# Side-chain changes in a minibinder designed against an Agenet domain-containing protein

The target was an Agenet domain-containing protein from Ranunculales, possibly a single domain of it.

Target sequence: MDFKRGDRVEISSKEEGFVGSYYSATILAKLAPTNELWVEYETLCQEEDEKKLLREIVDVKNVRPFPPEVKLSEYSLLDKVDAYDNDGWWVGRISAVLDDSMYYVYFESCRDEIAYPADKLRIHQEFDKGKWSVTNHKWS

Starting design, a 63-residue minibinder: MKKALSEEEFKELIKAAFSIFKKDGVSLKEFKKIMKKHIKKYPKENQKEYNELLDEFIEYANQ

The two are predicted to dock like this:
Amino acid sequence: MDFKRGDRVEISSKEEGFVGSYYSATILAKLAPTNELWVEYETLCQEEDEKKLLREIVDVKNVRPFPPEVKLSEYSLLDKVDAYDNDGWWVGRISAVLDDSMYYVYFESCRDEIAYPADKLRIHQEFDKGKWSVTNHKWS
Amino acid sequence: MKKALSEEEFKELIKAAFSIFKKDGVSLKEFKKIMKKHIKKYPKENQKEYNELLDEFIEYANQ
């Protein structure tokens, strides 16, 4: 993956409790000796200074480009989606369609179900070998 | 989780990171904090040496 300064990216977490989340960030530099990336998060702040954005060295394997926008007028039951919450996008599935463009989303990792408006959701996409795909087709 | 680096590889990481961080206006204090957090991602048996190398570099860079 060939990232450059200024690229908008998402950082995946492998930490316990954060699996299934992506946090938006900007590439600042590549650290050539270790093939790691210096990034600045868009919304996460430093613990000691909430006025400063968090900066971190991350492994390139945990980085993907920011996904392309996919405009949907509505979501369907069992669609795999990301819900924006707590400064991150969290992977789940539509578990109920509600009135007024509201949806329940089920999160398998924490076995929780939370309601979100459509503007806090996006269709989940996978990035593999330089290509984006939607993992669940509406063939069901 | 991260695989161990040789002493020389880690020294090169420190130097490369410092050069870039300085250009972005990162203070020496903030640089130290970022690197110490990053060291925690390496095997525990290596962390003492990496922290010693970092501390030595910080002392040199502060002069």
């Amino acid at each position: 993956m060939d990232f450059k300064r200024g690229d908008r990216v998402e950082i995946s977490s492998k930490e316990e409790g954060f699996v299934g989340s992506y946090y938006s960030a900007t590439i600042l530099a590549k650290l050539a000796p270790t093939n790691e990336l210096w990034v600045e998060y868009e919304t996460l702040c430093q613990e000691e200074d909430e006025k400063k954005l968090l900066r971190e060295i991350v492994d390139v394997k945990n980085v993907r480009p920011f996904p392309p926008e996919v405009k949907l007028s509505e979501y369907s039951l069992l669609d795999k989606v990301d819900a924006y919450d707590n400064d991150g996008w969290w992977v789940g599935r539509i578990s109920a369609v509600l009135d007024d463009s509201m949806y329940y989303v089920y999160f398998e990792s924490c076995r929780d179900e939370i309601a979100y408006p459509a503007d806090k959701l996006r269709i989940h996409q996978e990035f593999d070998k330089g290509k984006w795909s939607v993992t669940n087709h509406k063939w069901s | 989780m991260k695989k161990a680096l040789s002493e020389e590889e880690f020294k090169e990481l420190i130097k490369a990171a410092f050069s870039i961080f300085k250009k972005d206006g990162v203070s020496l204090k903030e640089f130290k904090k970022i690197m110490k957090k990053h060291i925690k991602k390496y095997p525990k048996e290596n962390q003492k040496e990496y922290n010693e190398l970092l501390d030595e570099f910080i002392e040199y860079a502060n002069q």

The target site combined a hydrophobic patch (Leu31, Pro33, Trp38 and Ile57) with charged residues including Arg5, Glu36, Glu48, Glu56 and Asp59. The binder's first helix lay along Leu31, Pro33 and Trp38, its second met Ile57 and several glutamates, and its N-terminal loop reached Glu36 and Asp59.

All structures and binding changes described here were computed, not measured. Each step mutated the best design so far, called the reference, and was compared with it.

## Step 1. Ala16Ile, Ile34Leu and Lys41Phe

In the binder, Ala16 rested against target Pro33 and Ile34 against Ile57, while Lys41 formed a salt bridge with Glu56 and a hydrogen bond to the Ile57 backbone. Together, the mutations were predicted to render the binder much less sticky toward the target, and they were discarded. No reliable binding arrangement emerged. Phenylalanine can make neither of lysine's polar bonds, which may have mattered, but the individual effects could not be separated.

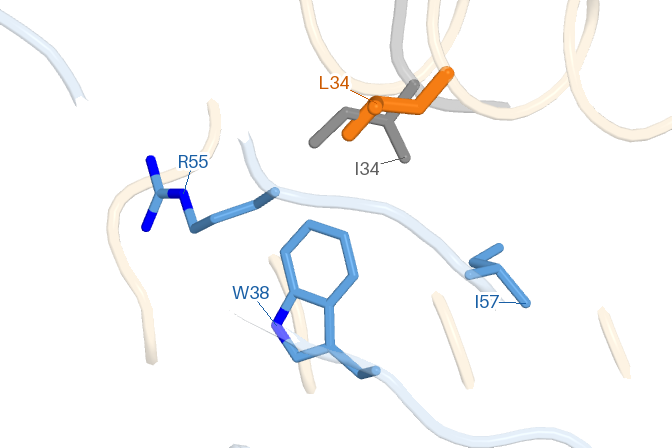
Ile34Leu near target Trp38, Arg55 and Ile57, with the old side chain gray, the new one orange and target residues blue. Throughout, dashed lines are the polar contacts of just the one model drawn; the description keeps to bonds found in a majority of the models.

## Step 2. Leu13His

Binder Leu13, in the first helix, touched target Leu31 and Thr34. After Leu13His, the predicted affinity was about the same, and the reference stood. Histidine kept the Thr34 contact, lost Leu31 and hydrogen-bonded to Glu36, so a polar bond may have offset the lost hydrophobic contact.

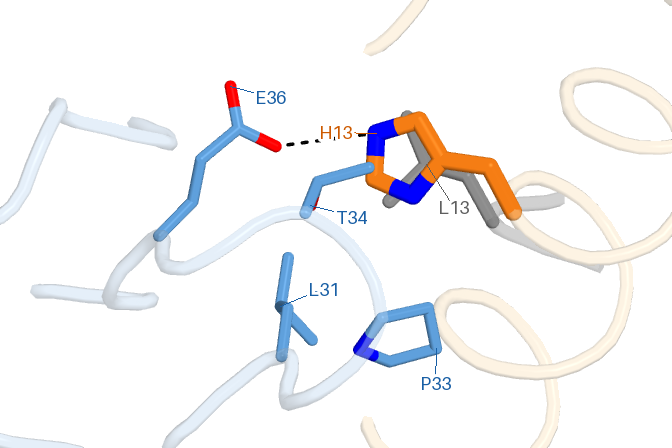
Leu13His with target Leu31, Pro33, Thr34 and Glu36.

## Step 3. Phe10Met

Binder Phe10, also in the first helix, had no stable contact with the target. Following Phe10Met, the binder was expected to bind about as strongly as before, and phenylalanine was retained. Methionine likewise stayed clear of the target, which probably explains the tolerance. A backbone hydrogen bond appeared between binder Asp24 and target Arg55, without evident benefit.

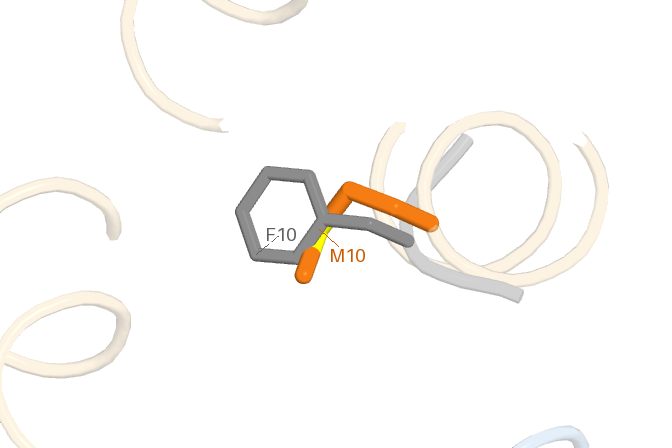
Phe10Met, with no target residue close enough to be drawn.

## Step 4. Leu5Lys and Ala16Ser

Leu5, in the binder's N-terminal loop, lay against target Thr34, and Ala16 against Pro33. The double variant gained predicted affinity and became the reference.

Lys5 found no stable partner, whereas Ser16 hydrogen-bonded to the backbone of target Ala32. Binder Glu9 now touched Pro33 and Asp24 made its backbone bond to Arg55, although Lys2 lost its salt bridges to Glu36 and Asp59. Serine adds a hydroxyl with little bulk and plausibly suited the nearby backbone, but neither mutation was tested alone.

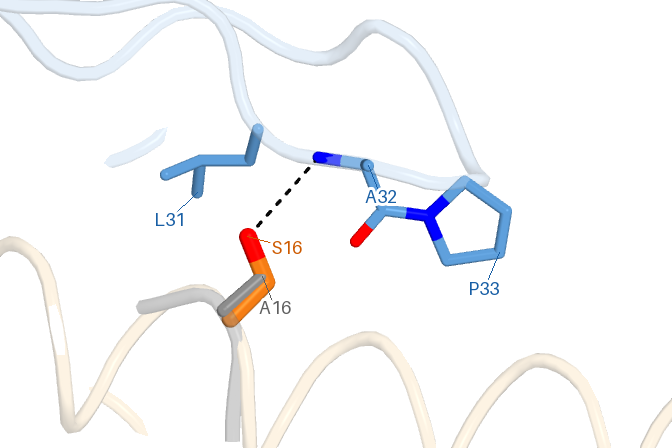
Ala16Ser beside target Leu31, Ala32 and Pro33.

## Step 5. Asp24Trp

Binder Asp24, at the end of the first helix, made a salt bridge with target Arg5, a hydrogen bond to Trp38 and the backbone bond to Arg55. In the model, Asp24Trp left the binder hardly more or less sticky, and it was not adopted. Tryptophan gave up those bonds and lay against Arg5, Leu28 and Trp38. Binder Ala17 also gained contact with Leu31, while Leu13 lost Thr34. The broad ring apparently made up for the polar interactions it displaced.

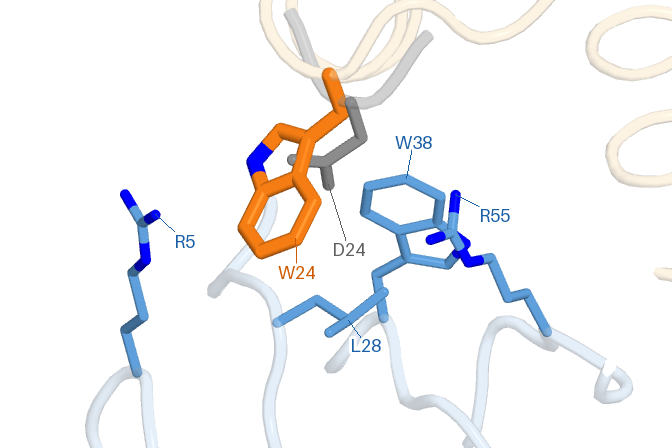
Asp24Trp among target Arg5, Leu28, Trp38 and Arg55.

## Step 6. Phe21Met and Ile34Arg

Binder Phe21 and Ile34, one from each helix, both contacted target Trp38 and Ile57. After the two mutations, the computed affinity was far lower, and the pair was rejected. The binder could no longer be placed with confidence. Burying arginine's charge against hydrophobic residues is usually costly and was a plausible cause, although methionine may have contributed.

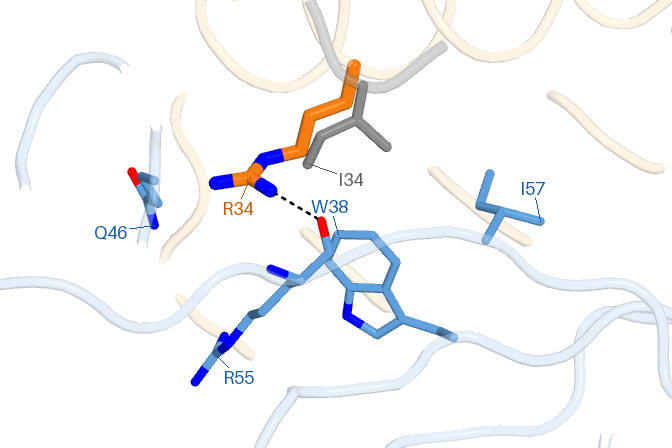
Ile34Arg with target Trp38, Gln46, Arg55 and Ile57.

## Step 7. Glu30Arg and Lys41Arg

In the binder's second helix, Glu30 hydrogen-bonded to target Gln46, and Lys41 engaged Glu56 and the Ile57 backbone. Following these mutations, the binder was predicted to bind far more weakly, so the reference was unchanged. The modelled complex was too uncertain for contacts to be assigned. Reversing the charge at position 30 was the more drastic change chemically, but this step could not apportion the loss.

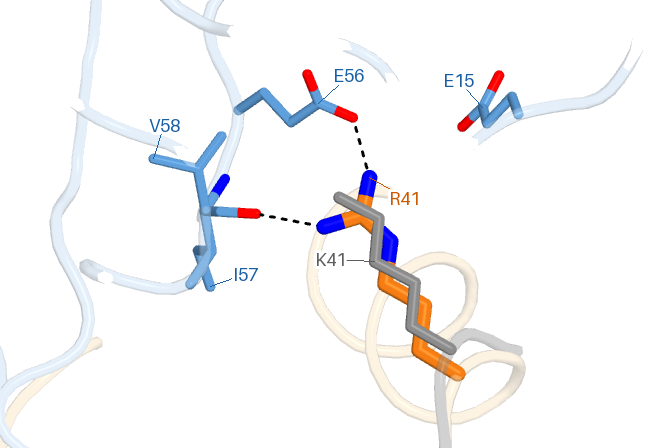
Lys41Arg near target Glu15, Glu56, Ile57 and Val58.

## Step 8. Glu12Leu

Binder Glu12, in the first helix, leaned on target Pro33. The Glu12Leu variant roughly kept its predicted affinity and was not carried forward. Leucine touched the same proline, suggesting that this contact needed some hydrocarbon surface but no charge.

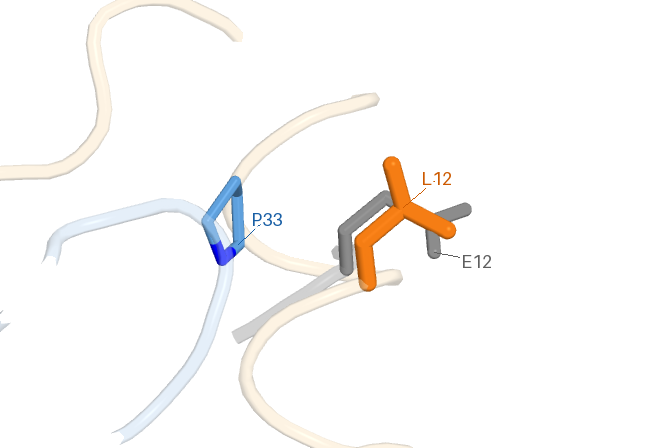
Glu12Leu beside target Pro33.

## Step 9. Phe21Leu

The ring of binder Phe21 contacted both Trp38 and Ile57 of the target. This mutation rendered the binder much stickier in the prediction, and the variant became the reference.

Leu21 kept only the Trp38 contact. Elsewhere, binder Lys2 recovered its salt bridges to Glu36 and Asp59, and Lys5 formed one with Glu36, while Glu9 left Pro33 and Glu30 lost its bond to Gln46. The smaller side chain may have let the binder settle differently, bringing its N-terminal loop toward the acidic residues.

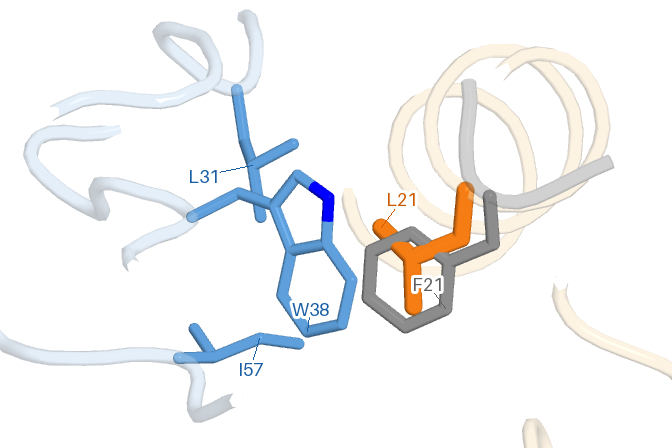
Phe21Leu with target Leu31, Trp38 and Ile57.

## Step 10. Lys33Arg

Binder Lys33, in the second helix, formed a salt bridge with target Glu48. After Lys33Arg, the modelled affinity was essentially the same, and lysine stayed. Arginine preserved the bridge and also lay against the glutamate, so either positive side chain seemed adequate.

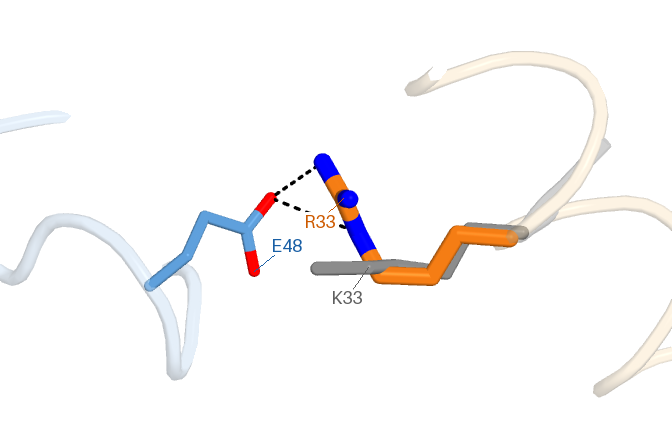
Lys33Arg opposite target Glu48.

## Step 11. Lys41Arg

Binder Lys41 still bonded to target Glu56 and the Ile57 backbone. Following Lys41Arg alone, the binder was expected to bind about as strongly as before, and the reference was kept. Arginine, also a long, positive hydrogen-bond donor, reproduced both interactions. This pointed toward Glu30Arg, or the combination, as the difficulty in step 7, although the reference had since changed.

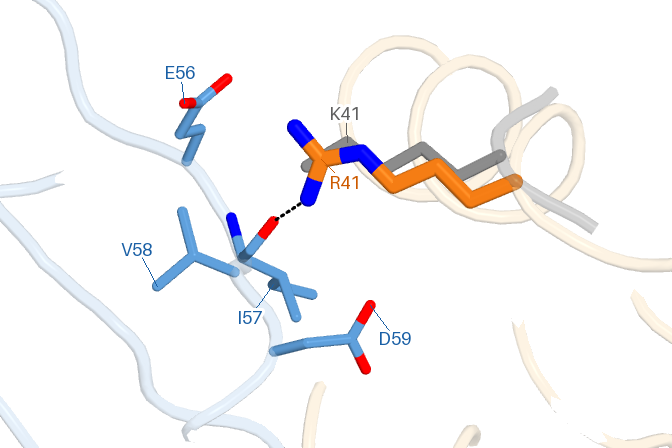
Lys41Arg with target Glu56, Ile57, Val58 and Asp59.

## Step 12. Lys2Asn, Glu12Ala and Ile20Ala

Binder Lys2 formed salt bridges with target Glu36 and Asp59, Glu12 touched Pro33, and Ile20 touched Leu31. The triple variant gained computed affinity and replaced the reference.

Asn2 only grazed Glu36, Asp59 and Lys61. Ala12 kept the Pro33 contact, and Ala20 lightly brushed Ala29, Leu31 and Trp38. The backbone of binder Met1 now hydrogen-bonded to target Lys61, and Ser16 shifted its nonpolar contact from Ala32 to Leu31. Shorter side chains may have allowed a closer fit, though no single mutation could be credited. The Lys2 salt bridges were evidently dispensable here.

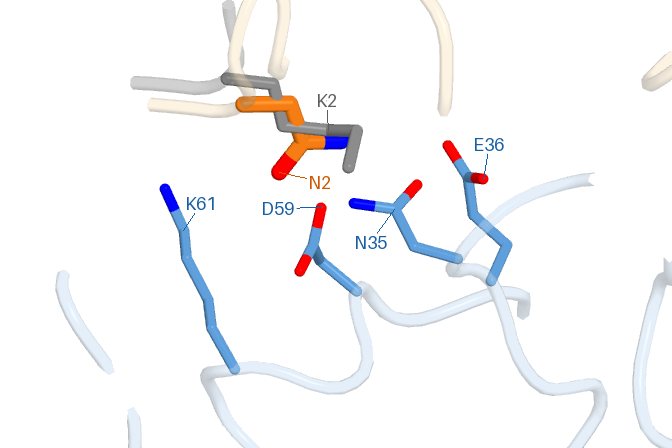
Lys2Asn near target Asn35, Glu36, Asp59 and Lys61.

## Step 13. Val26Ile and Lys33Tyr

Val26, in the loop between the binder's helices, rested on target Trp38, while Lys33 now made only glancing contact with Glu48. These mutations were predicted to make the binder far less sticky and were dropped. Ile26 still touched Trp38, and Tyr33 hydrogen-bonded to Glu48. Binder Glu9 and Ser16 regained contact with Pro33 and Ala32, respectively, but Met1 lost its bond to Lys61. Added bulk may have shifted the binder, though the contacts did little to explain so large a loss.

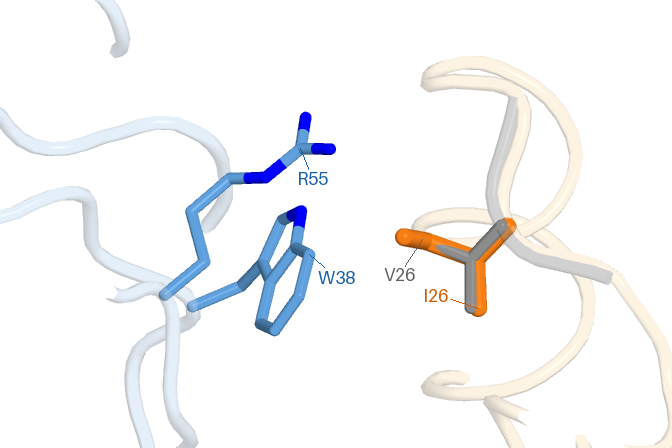
Val26Ile beside target Trp38 and Arg55.

## Step 14. Leu21Phe

Binder Leu21 lay against target Trp38. After phenylalanine was restored, the predicted affinity was lower, so leucine remained. The ring reached Ile57 as well as Trp38, but binder His38 lost its close fit against target Glu36. In agreement with step 9, the larger residue seemed to gain a local contact at the expense of the fit elsewhere.

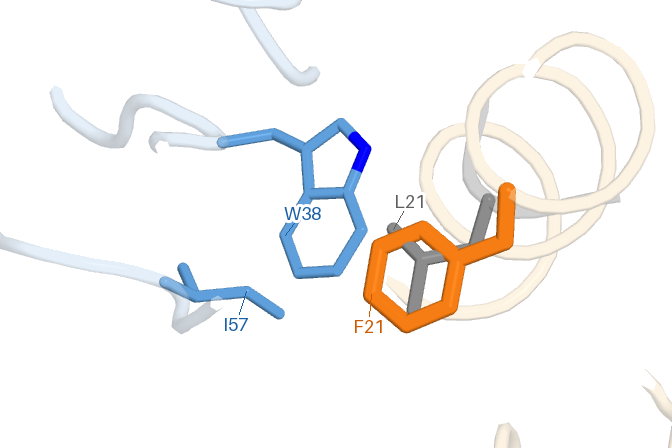
Leu21Phe with target Trp38 and Ile57.

## Step 15. Asn2Asp, Lys3Val and Ala17Ile

Binder Asn2 skimmed target Glu36, Asp59 and Lys61, Lys3 had no stable contact, and Ala17 just reached Leu31 and Ile57. Following the three mutations, the modelled binder bound far more weakly, and none was kept.

Ile17 pressed against Ile57, while Asp2 and Val3 had no lasting partners. Binder Met1, Lys5 and Ala12 lost their interactions with Lys61, Glu36 and Pro33, respectively. A more negative loop may have been repelled by the acidic patch, or isoleucine may have wedged the first helix away.

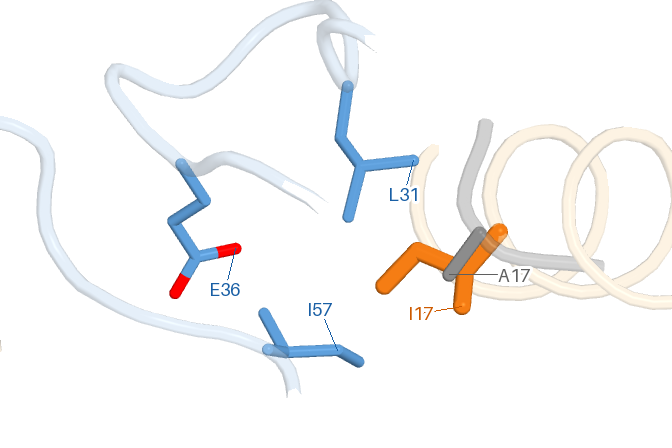
Ala17Ile among target Leu31, Glu36 and Ile57.

## Step 16. Ala12Met and Ser16Asp

Binder Ala12 touched target Pro33, while Ser16 touched Leu31 and hydrogen-bonded to the Ala32 backbone. The double variant lost a great deal of predicted affinity and was set aside. Met12 kept the proline contact and Asp16 a bond to Ala32, but the Leu31 contact disappeared, as did binder Met1's bond to Lys61. Since position 12 had earlier tolerated leucine, a charge beside the hydrophobic Leu31 was the likelier, though unproven, cause.

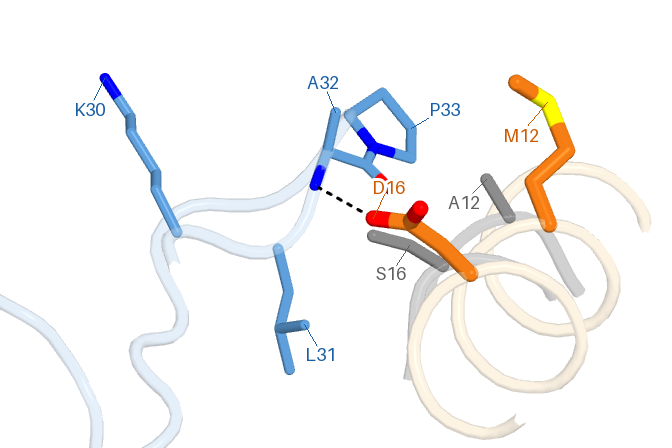
Ser16Asp and Ala12Met along target Lys30, Leu31, Ala32 and Pro33.

## Step 17. Met1Glu

Binder Met1 hydrogen-bonded through its backbone to target Lys61. By computation, Met1Glu made the binder no more or less sticky to any clear degree, and methionine was retained. Glutamate kept the bond, as would be expected of a main-chain interaction, and formed no salt bridge with the lysine.

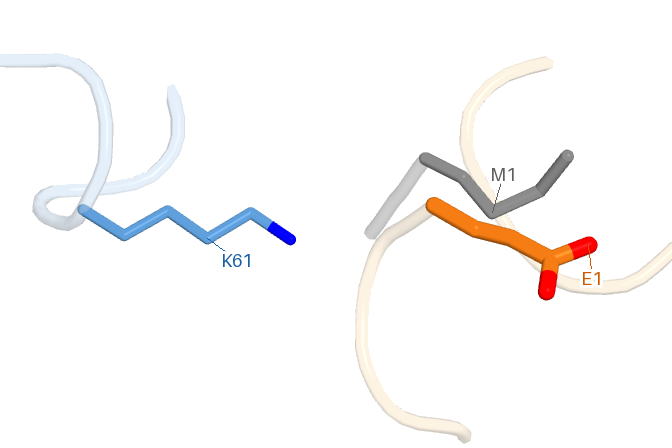
Met1Glu beside target Lys61.

## The final design and the preferences of the target

The best design was that of step 12, carrying Lys2Asn, Leu5Lys, Glu12Ala, Ala16Ser, Ile20Ala and Phe21Leu. It was predicted to bind far more strongly than the starting design, through a confidently modelled interface.

Final sequence: MNKAKSEEEFKALIKSAFSALKKDGVSLKEFKKIMKKHIKKYPKENQKEYNELLDEFIEYANQ

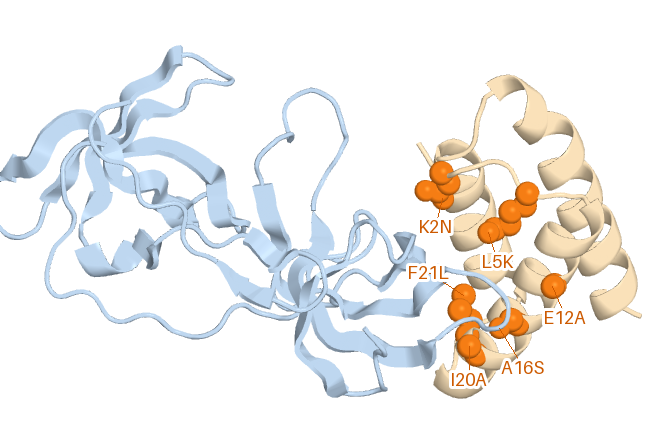
The final complex, with the target pale blue, the binder pale orange and side chains that differ from the start shown as orange spheres.

The predictions favored moderately sized aliphatic side chains over the target's hydrophobic patch: binder Leu21, Val26 and Ile34 on Trp38, with Ile34 also on Ile57, and Leu13 on Leu31. Leucine in place of phenylalanine at position 21 was the best-supported preference. Small residues at binder positions 12, 16 and 20 accompanied gains, with Ser16 bonding to the target's Ala32 backbone.

Around this patch, the favored design offered polar partners. Binder Lys5, His38 and Tyr42 engaged target Glu36, Asp24 paired with Arg5, and the Met1 backbone met Lys61. At position 41, either lysine or arginine served Glu56 and the Ile57 backbone. Positions 1, 10, 12, 13, 24 and 33 also each tolerated a substitution without predicted gain.

The predictions argued against phenylalanine at binder position 21. Less certainly, because these changes were tested only in combination, they disfavored added bulk at 16, 17 and 26, negative charge at 2 and 16, arginine at 30 and 34, and aromatic residues at 33 and 41. Overall, they favored side chains that let the whole interface fit together over those that merely enlarged a local contact.